# Tuning a minibinder against a (2Fe-2S)-binding protein

The target is a (2Fe-2S)-binding protein from Hyphomicrobiales.

Target sequence: MTIATKTLSLTINDKAVGPIDVPETMMMQDFLYEYLNLTGSRMGCGQGICHACTVVLEKADGSLEEMRTCITGAHWFAGRKVRTVEGQARRDANGAITALSPVQQAFIEHFSFQCGYCTPGFVTGATVLLDQLKRNPVRREALEEVISEALDRHICRCTGYVRYFEAVRDLALRTPGLVKA

Starting binder sequence: MSNREKVDRAVELVVKARKGELSEKEKKEAINILMDIGKSRENVEIVEKLVKKLKKRLSKEDVELVEEYYSYGGEPGAMSAIYVLLYYVLKQ

Folding the sequences together gives this model.
């Protein structure tokens, strides 16, 4: 039995991937897992609701967008730049981690990661939010609403969403340029 | 590094972290090893061994915190334990 395939090339975590023949209907989540052994993005609901499966799309203008990989086909990402949770940490030229991302560190400092399953999705969502704030800072009184709008899409049954919220708020307030006085 | 070597080295680095004896080079090494363990398809098995060895080497208070998060079980428990160990390394 033959499954129709198409050649796919893209950039993941700053590395060229492909050309690879990939089934035309394969979802990005399955591609990351089965072809690249990148398992950090989690299959939660499989229906695009819980956002556990998200990755960062790095757009041509340098801005970031959160993309749900369980409902977006791998071929949609052809020619695009993607960052998975595995690619959030800073690395030296040999590939060794030299620092965690500010979001990853804030979640660890606040113990946001109760069961840990949803944490990669919250890292992705918070990373995209901080990029948006860098580009368009908000007033202090609007901060909590903006954080809620970014994180409310993420479902975590094990933790109070509150600790992810607190970590992002703290990080936004201590990062210069994200919040207007 | 083999999985056994990763476990043994991670144990020593975490114990050093809880004593406040981790150098900056060792801190980066600890972060790198713990993150590598977490991304492994074998992470549940590796973390099980890691937690068993740490229970013999850490204070009762530190063991209780690791056990609290590890008790979620499976991969969620393994990943939560890794995050607690990263906390120990980062806060050292």
């Amino acid at each position: 039995m033959t499954i129709a395939t198409k050649t796919l090339s893209l950039t993941i975590n700053d590395k060229a991937v492909g050309p690879i023949d990939v089934p035309e209907t394969m979802m990005m989540q399955d591609f990351l897992y089965e072809y690249l052994n990148l398992t950090g993005s989690r299959m939660g609901c499989g229906q695009g609701i819980c956002h556990a499966c998200t990755v960062v799309l790095e757009k041509a203008d340098g801005s970031l967008e959160e993309m749900r990989t369980c409902i977006t086909g791998a071929h949609w990402f052809a020619g695009r730049k993607v960052r998975t949770v595995e690619g959030q940490a800073r690395r030296d030229a040999n590939g060794a981690i030299t620092a965690l991302s500010p979001v990853q560190q804030a979640f660890i400092e606040h113990f946001s990661f109760q069961c840990g399953y949803c944490t990669p999705g919250f890292v992705t969502g918070a990373t995209v939010l901080l990029d948006q704030l860098k580009r368009n800072p908000v007033r202090r009184e609007a901060l909590e609403e903006v954080i809620s709008e970014a994180l409310d899409r993420h479902i975590c049954r094990c933790t109070g969403y509150v600790r992810y919220f607190e970590a992002v708020r703290d990080l936004a307030l201590r990062t210069p340029g994200l919040v207007k006085a | 590094m083999s999985n056994r070597e990763k476990v043994d080295r991670a144990v020593e680095l975490v114990v050093k972290a809880r004593k406040g004896e981790l150098s900056e080079k060792e801190k980066k090494e600890a972060i790198n090893i713990l993150m590598d363990i977490g991304k492994s398809r074998e992470n549940v098995e590796i973390v099980e061994k890691l937690v068993k060895k740490l229970k013999k080497r850490l204070s009762k208070e530190d063991v209780e915190l690791v056990e609290e998060y590890y008790s979620y079980g499976g991969e969620p428990g393994a990943m939560s334990a890794i995050y607690v160990l990263l906390y120990y390394v980062l806060k050292q």

All structures and effects on binding described here are computed predictions, not laboratory measurements.

## Helix 5 and the loop after helix 2

Following L90F, the complex is predicted to be less stable than with the starting design, which remains the baseline. The binder's Leu90, in helix 5, rests against the target's Ile108, a natural pairing of aliphatic side chains. With phenylalanine there, the binder cannot be placed reliably on the target, so a poor fit of the larger, rigid ring is only a plausible cause.

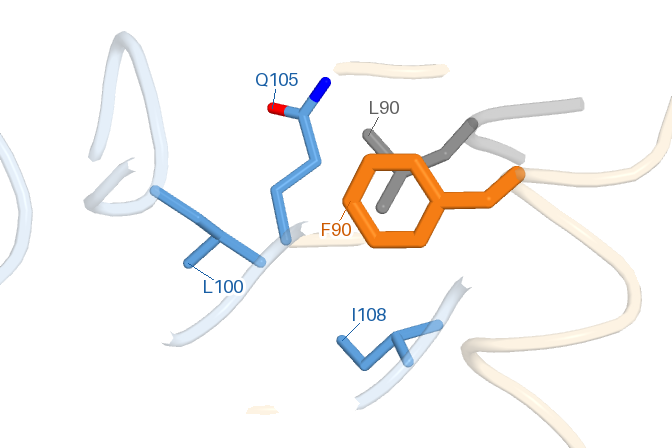
L90F near target residues Leu100, Gln105 and Ile108, with the old side chain in gray, the new one in orange and the target's residues in blue. Dashes in these pictures mark polar contacts in a single prediction; the text goes by what most predictions agree on, which may be fewer bonds.

All told, the R41Y mutant is predicted to bind the target more strongly, and it becomes the baseline. In the binder's loop, Arg41 lies against the target's Tyr33 and Asn37, hydrogen bonding to Asn37 and the Tyr33 backbone. The tyrosine merely grazes Asn37. Elsewhere, binder Tyr83 gains contact with target Ile108, while binder Pro76 leaves target Cys115. These contacts do not readily explain the improvement, but they show that a hydrogen-bonded residue can still be worth replacing.

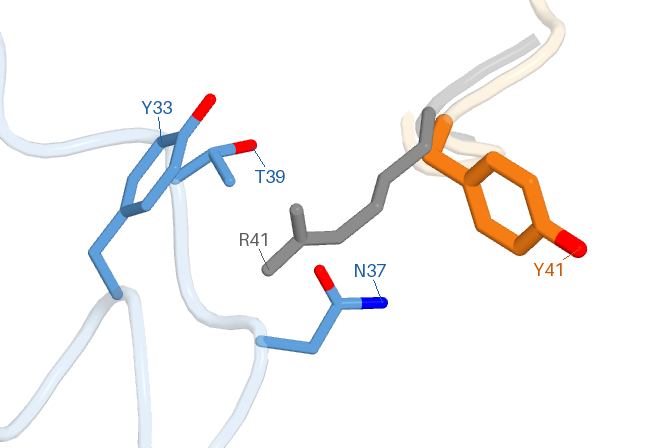
R41Y beside target residues Tyr33, Asn37 and Thr39.

## Helix 2 and the target loop around Ile97

The M35Y mutant's modelled binding falls short of the baseline. Met35, in the binder's helix 2, nestles against the target's Ile97 and Leu100, whereas tyrosine reaches only Ile97. The binder also loses Glu75's salt bridge to target Arg42, Ser80's hydrogen bond to the target's Gly116 backbone, and Tyr83's contact with target Ile108. Such distant losses suggest that, in this sequence, the ring shifts how the whole binder sits.

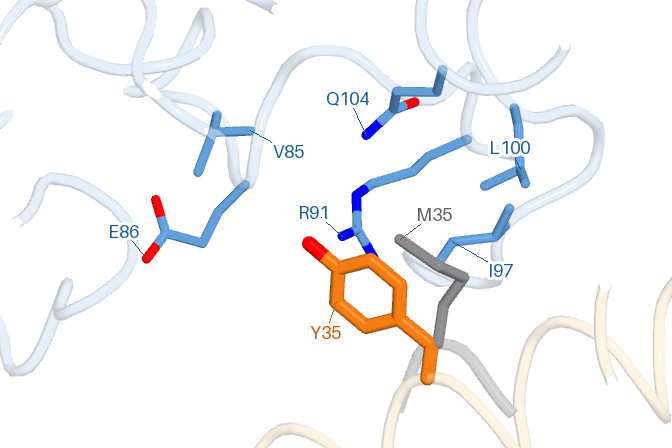
M35Y among target residues including Glu86, Ile97, Leu100 and Gln104.

The M35R mutant is expected to bind far less tightly than the baseline. No dependable bound arrangement emerges. A likely reason is that arginine brings a charge to the nonpolar surface of target Ile97 and Leu100, where shedding its water would be costly. Met35 stays in the baseline.

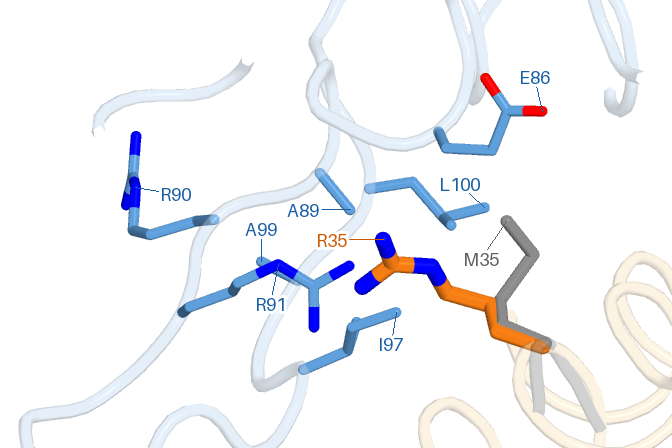
M35R, superimposed on the earlier design's pose, near target residues including Arg91, Ile97 and Leu100.

## Helices 4 and 5 along the target's Ile108 to Tyr117

The Y72T mutant is predicted to lose affinity for the target. Tyr72, in the binder's helix 4, covers the target's Gln114 and Cys115, but threonine makes no lasting contact, presumably because it is too short. Binder Ser80 loses hydrogen bonds to the target backbone at Cys115 and Gly116, and binder Pro76 trades target Tyr117 for Cys115. A new hydrogen bond from binder Tyr69 to target Arg163 apparently does not compensate.

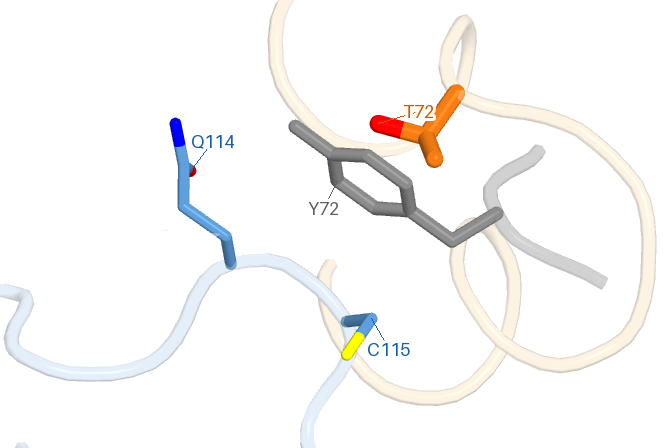
Y72T opposite target residues Gln114 and Cys115.

Introduced into the baseline, P76L produces a large loss in computed binding. The binder's Pro76, near the start of helix 5, fits against the target's Gly116 and Tyr117. The mutant's position on the target is uncertain. Proline suits the first turn of a helix, and its compact ring may allow a close approach that leucine prevents.

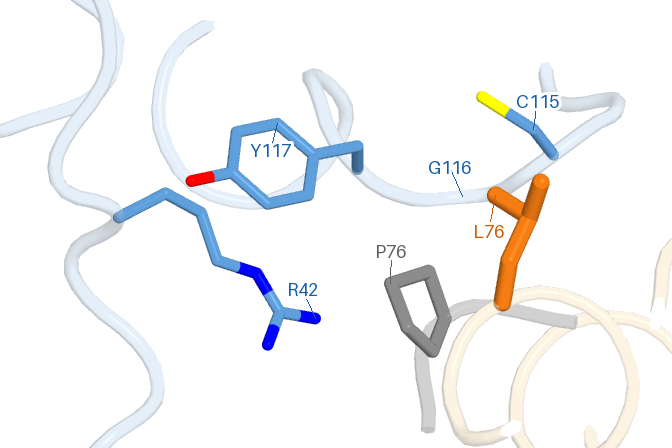
P76L, overlaid on the earlier design's pose, with target residues Arg42, Cys115, Gly116 and Tyr117.

Following P76Y, the modelled complex is less stable than the baseline. Again there is no trustworthy placement from which to read new contacts. Since an aliphatic and an aromatic replacement both fare worse, the space beside target Gly116 and Tyr117 seems to favor proline's shape over extra bulk.

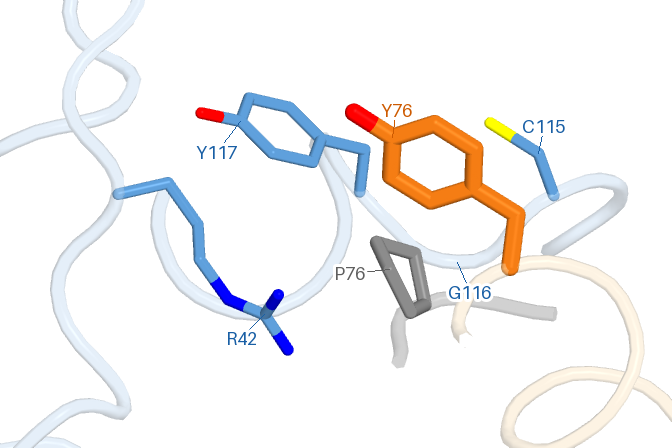
P76Y near target residues Arg42, Cys115, Gly116 and Tyr117.

Overall, the V84F mutant is predicted to bind much more weakly than the baseline. Val84, in the binder's helix 5, touches the target's Phe113. Pairing aromatic rings can look attractive, but this mutant settles into no convincing complex. The binder's Tyr69 and Tyr83 already flank Phe113, so there may be no room for another ring.

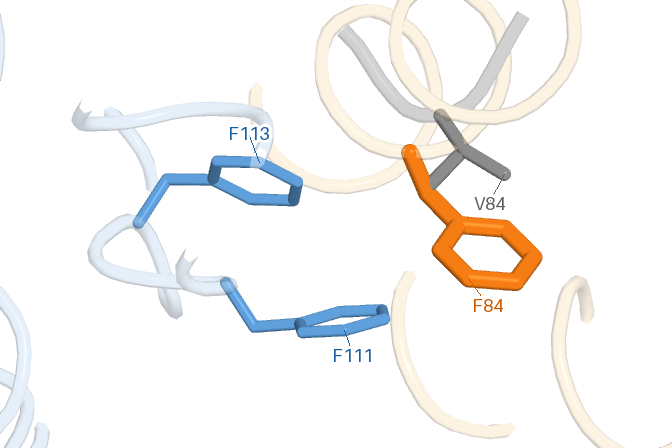
V84F facing target residues Phe111 and Phe113.

The L90I mutant's computed binding parallels the baseline. Isoleucine preserves leucine's contact with target Ile108 and adds one with target Gln105, to no clear benefit. The position appears to accept a different branching pattern when size and aliphatic character are conserved. The baseline keeps Leu90 and still carries only R41Y.

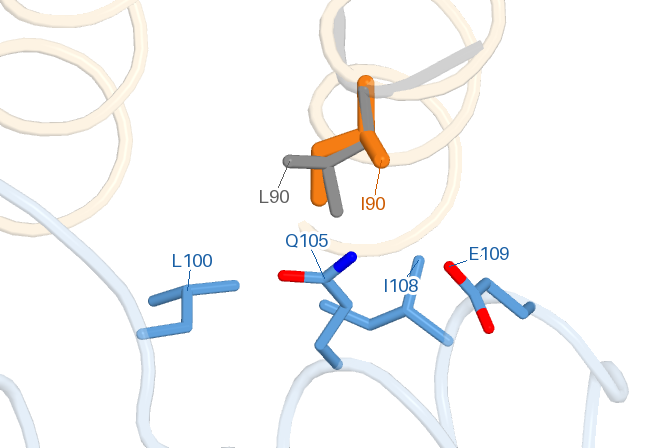
L90I with target residues Leu100, Gln105, Ile108 and Glu109.

## Helix 2 beside the target's Glu86

The K39Y mutant is expected to bind far more tightly than the baseline. Lys39, in the binder's helix 2, touches the target's Glu86 but also holds its positive charge near target Arg91. Tyrosine lies against target Val85 and Glu86, and hydrogen bonds to the Val85 backbone and to target Gln104. Relief of repulsion and the added packing and bonding probably outweigh the loss of binder Glu75's salt bridge to target Arg42 and binder Ser80's bond to target Cys115. The baseline is now K39Y+R41Y.

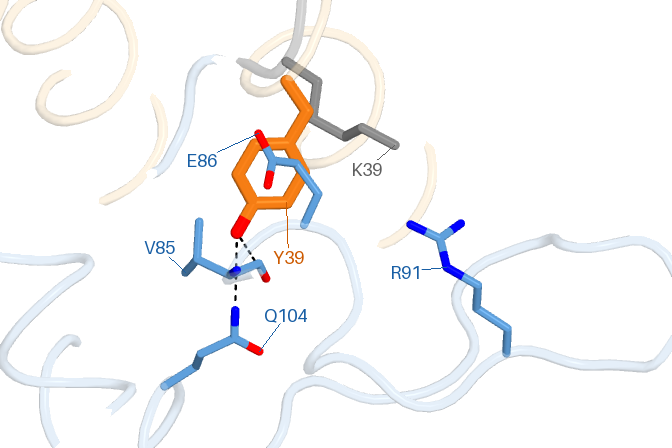
K39Y among target residues Val85, Glu86, Arg91 and Gln104.

## The contact face of helices 4 and 5

The Y72V mutant is predicted to lose much of the baseline's affinity. Valine still touches target Cys115 but gives up tyrosine's contact with Gln114. Binder Pro76 parts from target Gly116, and binder Ser80 from target Phe113, although Ser80 regains its bond to the Cys115 backbone. Like threonine, valine is short and branches close to the backbone, which may cost both reach and helix stability.

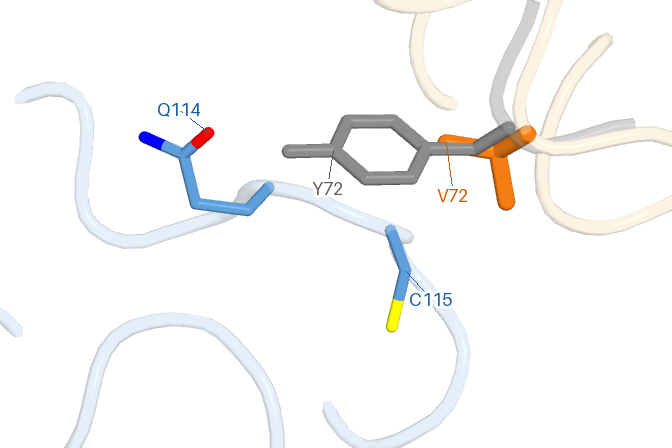
Y72V beside target residues Gln114 and Cys115.

Placed in the baseline, L90H causes a steep drop in predicted binding. Histidine contacts the target's Gln105 in place of Ile108. The drop comes even though binder Tyr72 gains a hydrogen bond to target Gln114 and binder Glu75 recovers its salt bridge. Isoleucine also reaches Gln105 but keeps Ile108, which points to the lost hydrophobic contact as the likely cost.

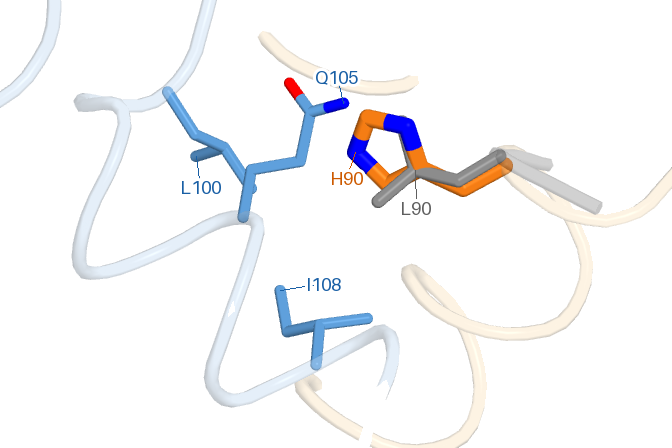
L90H near target residues Leu100, Gln105 and Ile108.

Following Y72R+P76V, the computed complex is far less stable than the baseline. Binder Arg72 keeps contact with target Gln114 and bonds to its backbone, but leaves Cys115. Binder Val76 touches target Cys115 and Tyr117, where proline meets Arg42, Gly116 and Tyr117. The binder's Glu75 salt bridge returns, among other gains, yet its distant Tyr39 loses the hydrogen bonds to target Val85 and Gln104. The binder may have shifted, and neither substitution can be blamed separately.

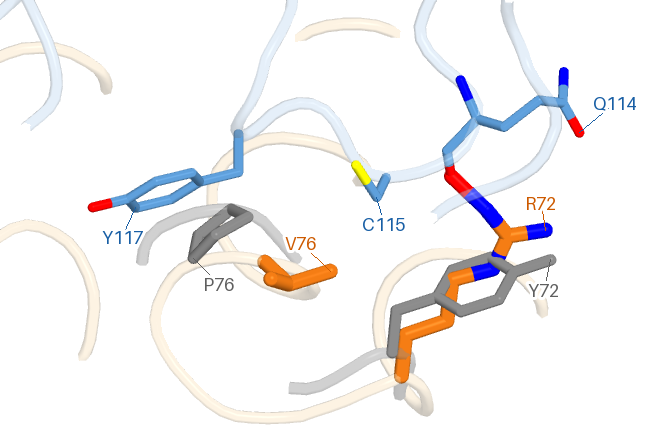
Y72R+P76V, with the old binder superimposed on the new pose, near target residues Gln114, Cys115 and Tyr117.

On balance, the Y72N+G77P mutant is predicted to bind more weakly than the baseline. Binder Asn72 keeps no steady hold on the target, and position 77 in helix 5 only brushes target Cys115, as either glycine or proline. Binder Tyr39 again loses its bonds to target Val85 and Gln104, and binder Pro76 leaves target Arg42. New contacts with the target's Tyr33, Thr39 and Thr98 do not make up the difference. Removing the Tyr72 ring is a plausible cause, though the new proline may contribute.

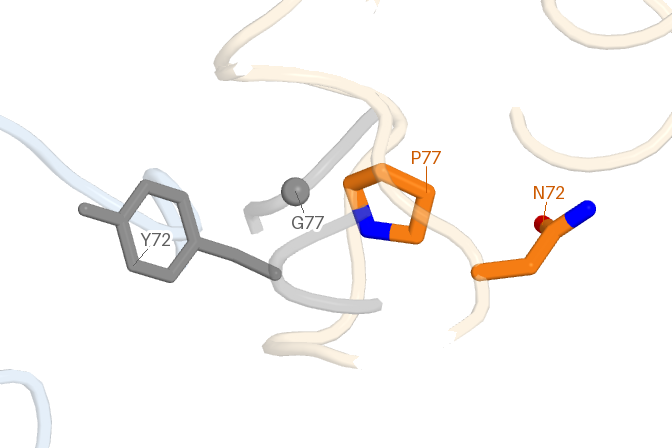
Y72N+G77P, with the old binder overlaid on the new pose and no target residue near enough to be drawn.

With Tyr39 now present, the P76Y mutant's modelled binding falls far below the baseline. The new tyrosine contacts target Cys115 and Tyr117, giving up proline's contacts with Arg42 and Gly116. The binder's Tyr72, Glu75 and Ser80 gain polar interactions, but its Tyr39 loses the bonds to target Val85 and Gln104. Bulk at position 76 may therefore disturb the fit of helix 2 as well. The baseline remains K39Y+R41Y.

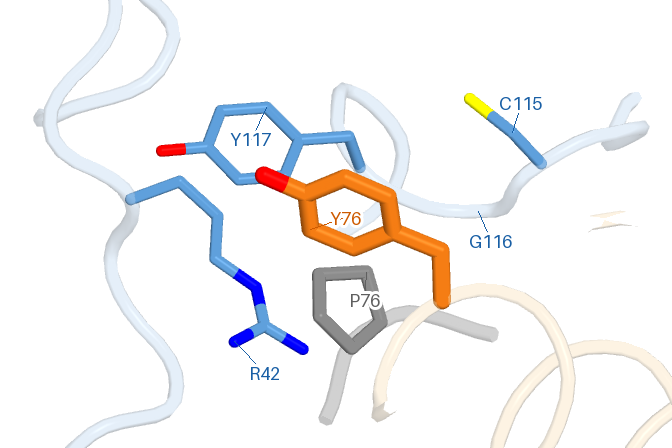
P76Y alongside target residues Arg42, Cys115, Gly116 and Tyr117.

## Around the target's Leu100

The K28L+M35Y mutant is expected to bind far more tightly than the baseline, and both helix 2 substitutions are carried forward. Binder Lys28 only skims target Ile97 and Thr98, whereas leucine settles onto Thr98. Binder Tyr35 retains methionine's contacts with target Ile97 and Leu100 and adds Glu86, Ala89 and Gln104. It also hydrogen bonds to Gln104 and the target backbone at Val85, Glu86 and Ala89. Elsewhere, binder Glu75 regains its salt bridge and binder Leu90 reaches Leu100, while binder Tyr39 loses its bond to Val85 and binder Asn32 leaves target Ala96.

M35Y alone lowers predicted binding in the earlier baseline, so its setting seems to matter. Tyr39, one helical turn away, may help seat the ring, or Leu28 may supply much of the benefit. These mutants do not separate the possibilities.

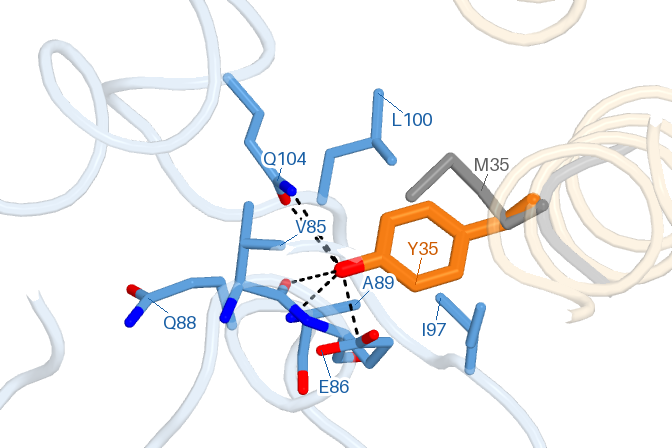
M35Y among target residues including Val85, Glu86, Ala89, Ile97, Leu100 and Gln104.

The L90K mutant is predicted to lose a great deal of affinity relative to this baseline. Binder Leu90 now spans the target's Leu100 and Ile108, and with lysine no reliable bound structure is found. A charged group probably suits this nonpolar patch poorly, so leucine stays.

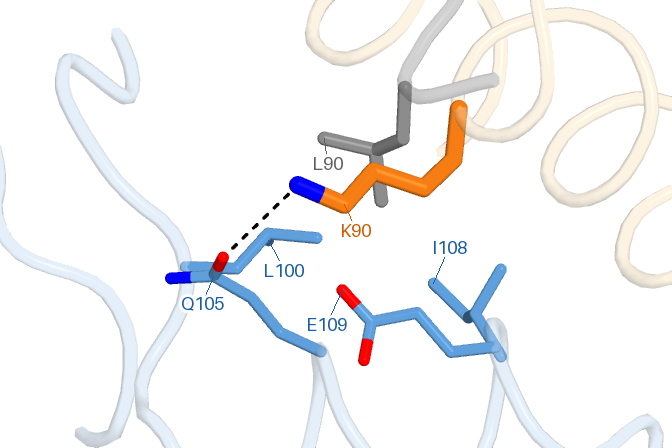
L90K near target residues Leu100, Gln105, Ile108 and Glu109.

## The whole interface

The best design is K28L+M35Y+K39Y+R41Y, which has a confidently modelled interface and is predicted to bind far better than the start.

Its sequence: MSNREKVDRAVELVVKARKGELSEKEKLEAINILYDIGYSYENVEIVEKLVKKLKKRLSKEDVELVEEYYSYGGEPGAMSAIYVLLYYVLKQ

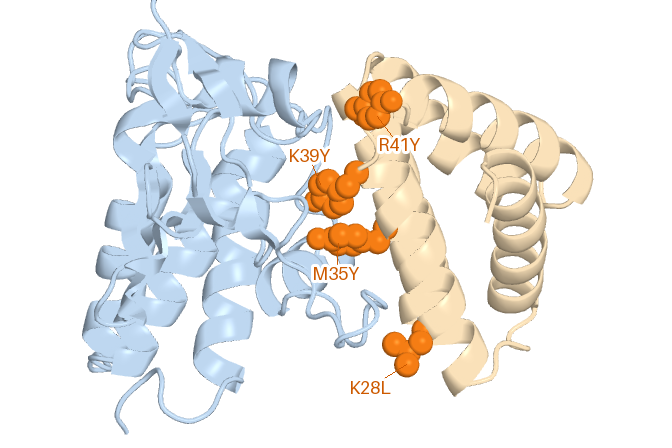
The final complex, with the target in pale blue, the binder in pale orange and side chains that differ from the start as orange spheres.

On the binder's helix 2, the predictions favor uncharged side chains that combine packing with hydrogen bonding. Tyrosine at 39 suits the target's Val85, Glu86 and Gln104. With it in place, tyrosine at 35 and leucine at 28 are favored as a pair, engaging the target between Val85 and Gln104. Tyrosine is also preferred to arginine at loop position 41, for unclear reasons.

On helices 4 and 5, they favor tyrosine at 72 over target Gln114 and Cys115, proline at 76 against target Gly116 and Tyr117, and a small valine at 84 beside target Phe113. Position 90 calls for leucine or isoleucine against target Ile108. The binder's Tyr69, Tyr83 and Tyr87 add packing across target Ile108, Phe111 and Phe113, and its Ser80 bonds to the target backbone, though no mutant tests these residues.

The predictions argue against positive charge at binder positions 35, 39 and 90, short side chains at 72, added bulk at 76 or 84, and aromatic rings at 90. They favor judging each substitution across the whole interface, since a new hydrogen bond or salt bridge often comes with losses elsewhere.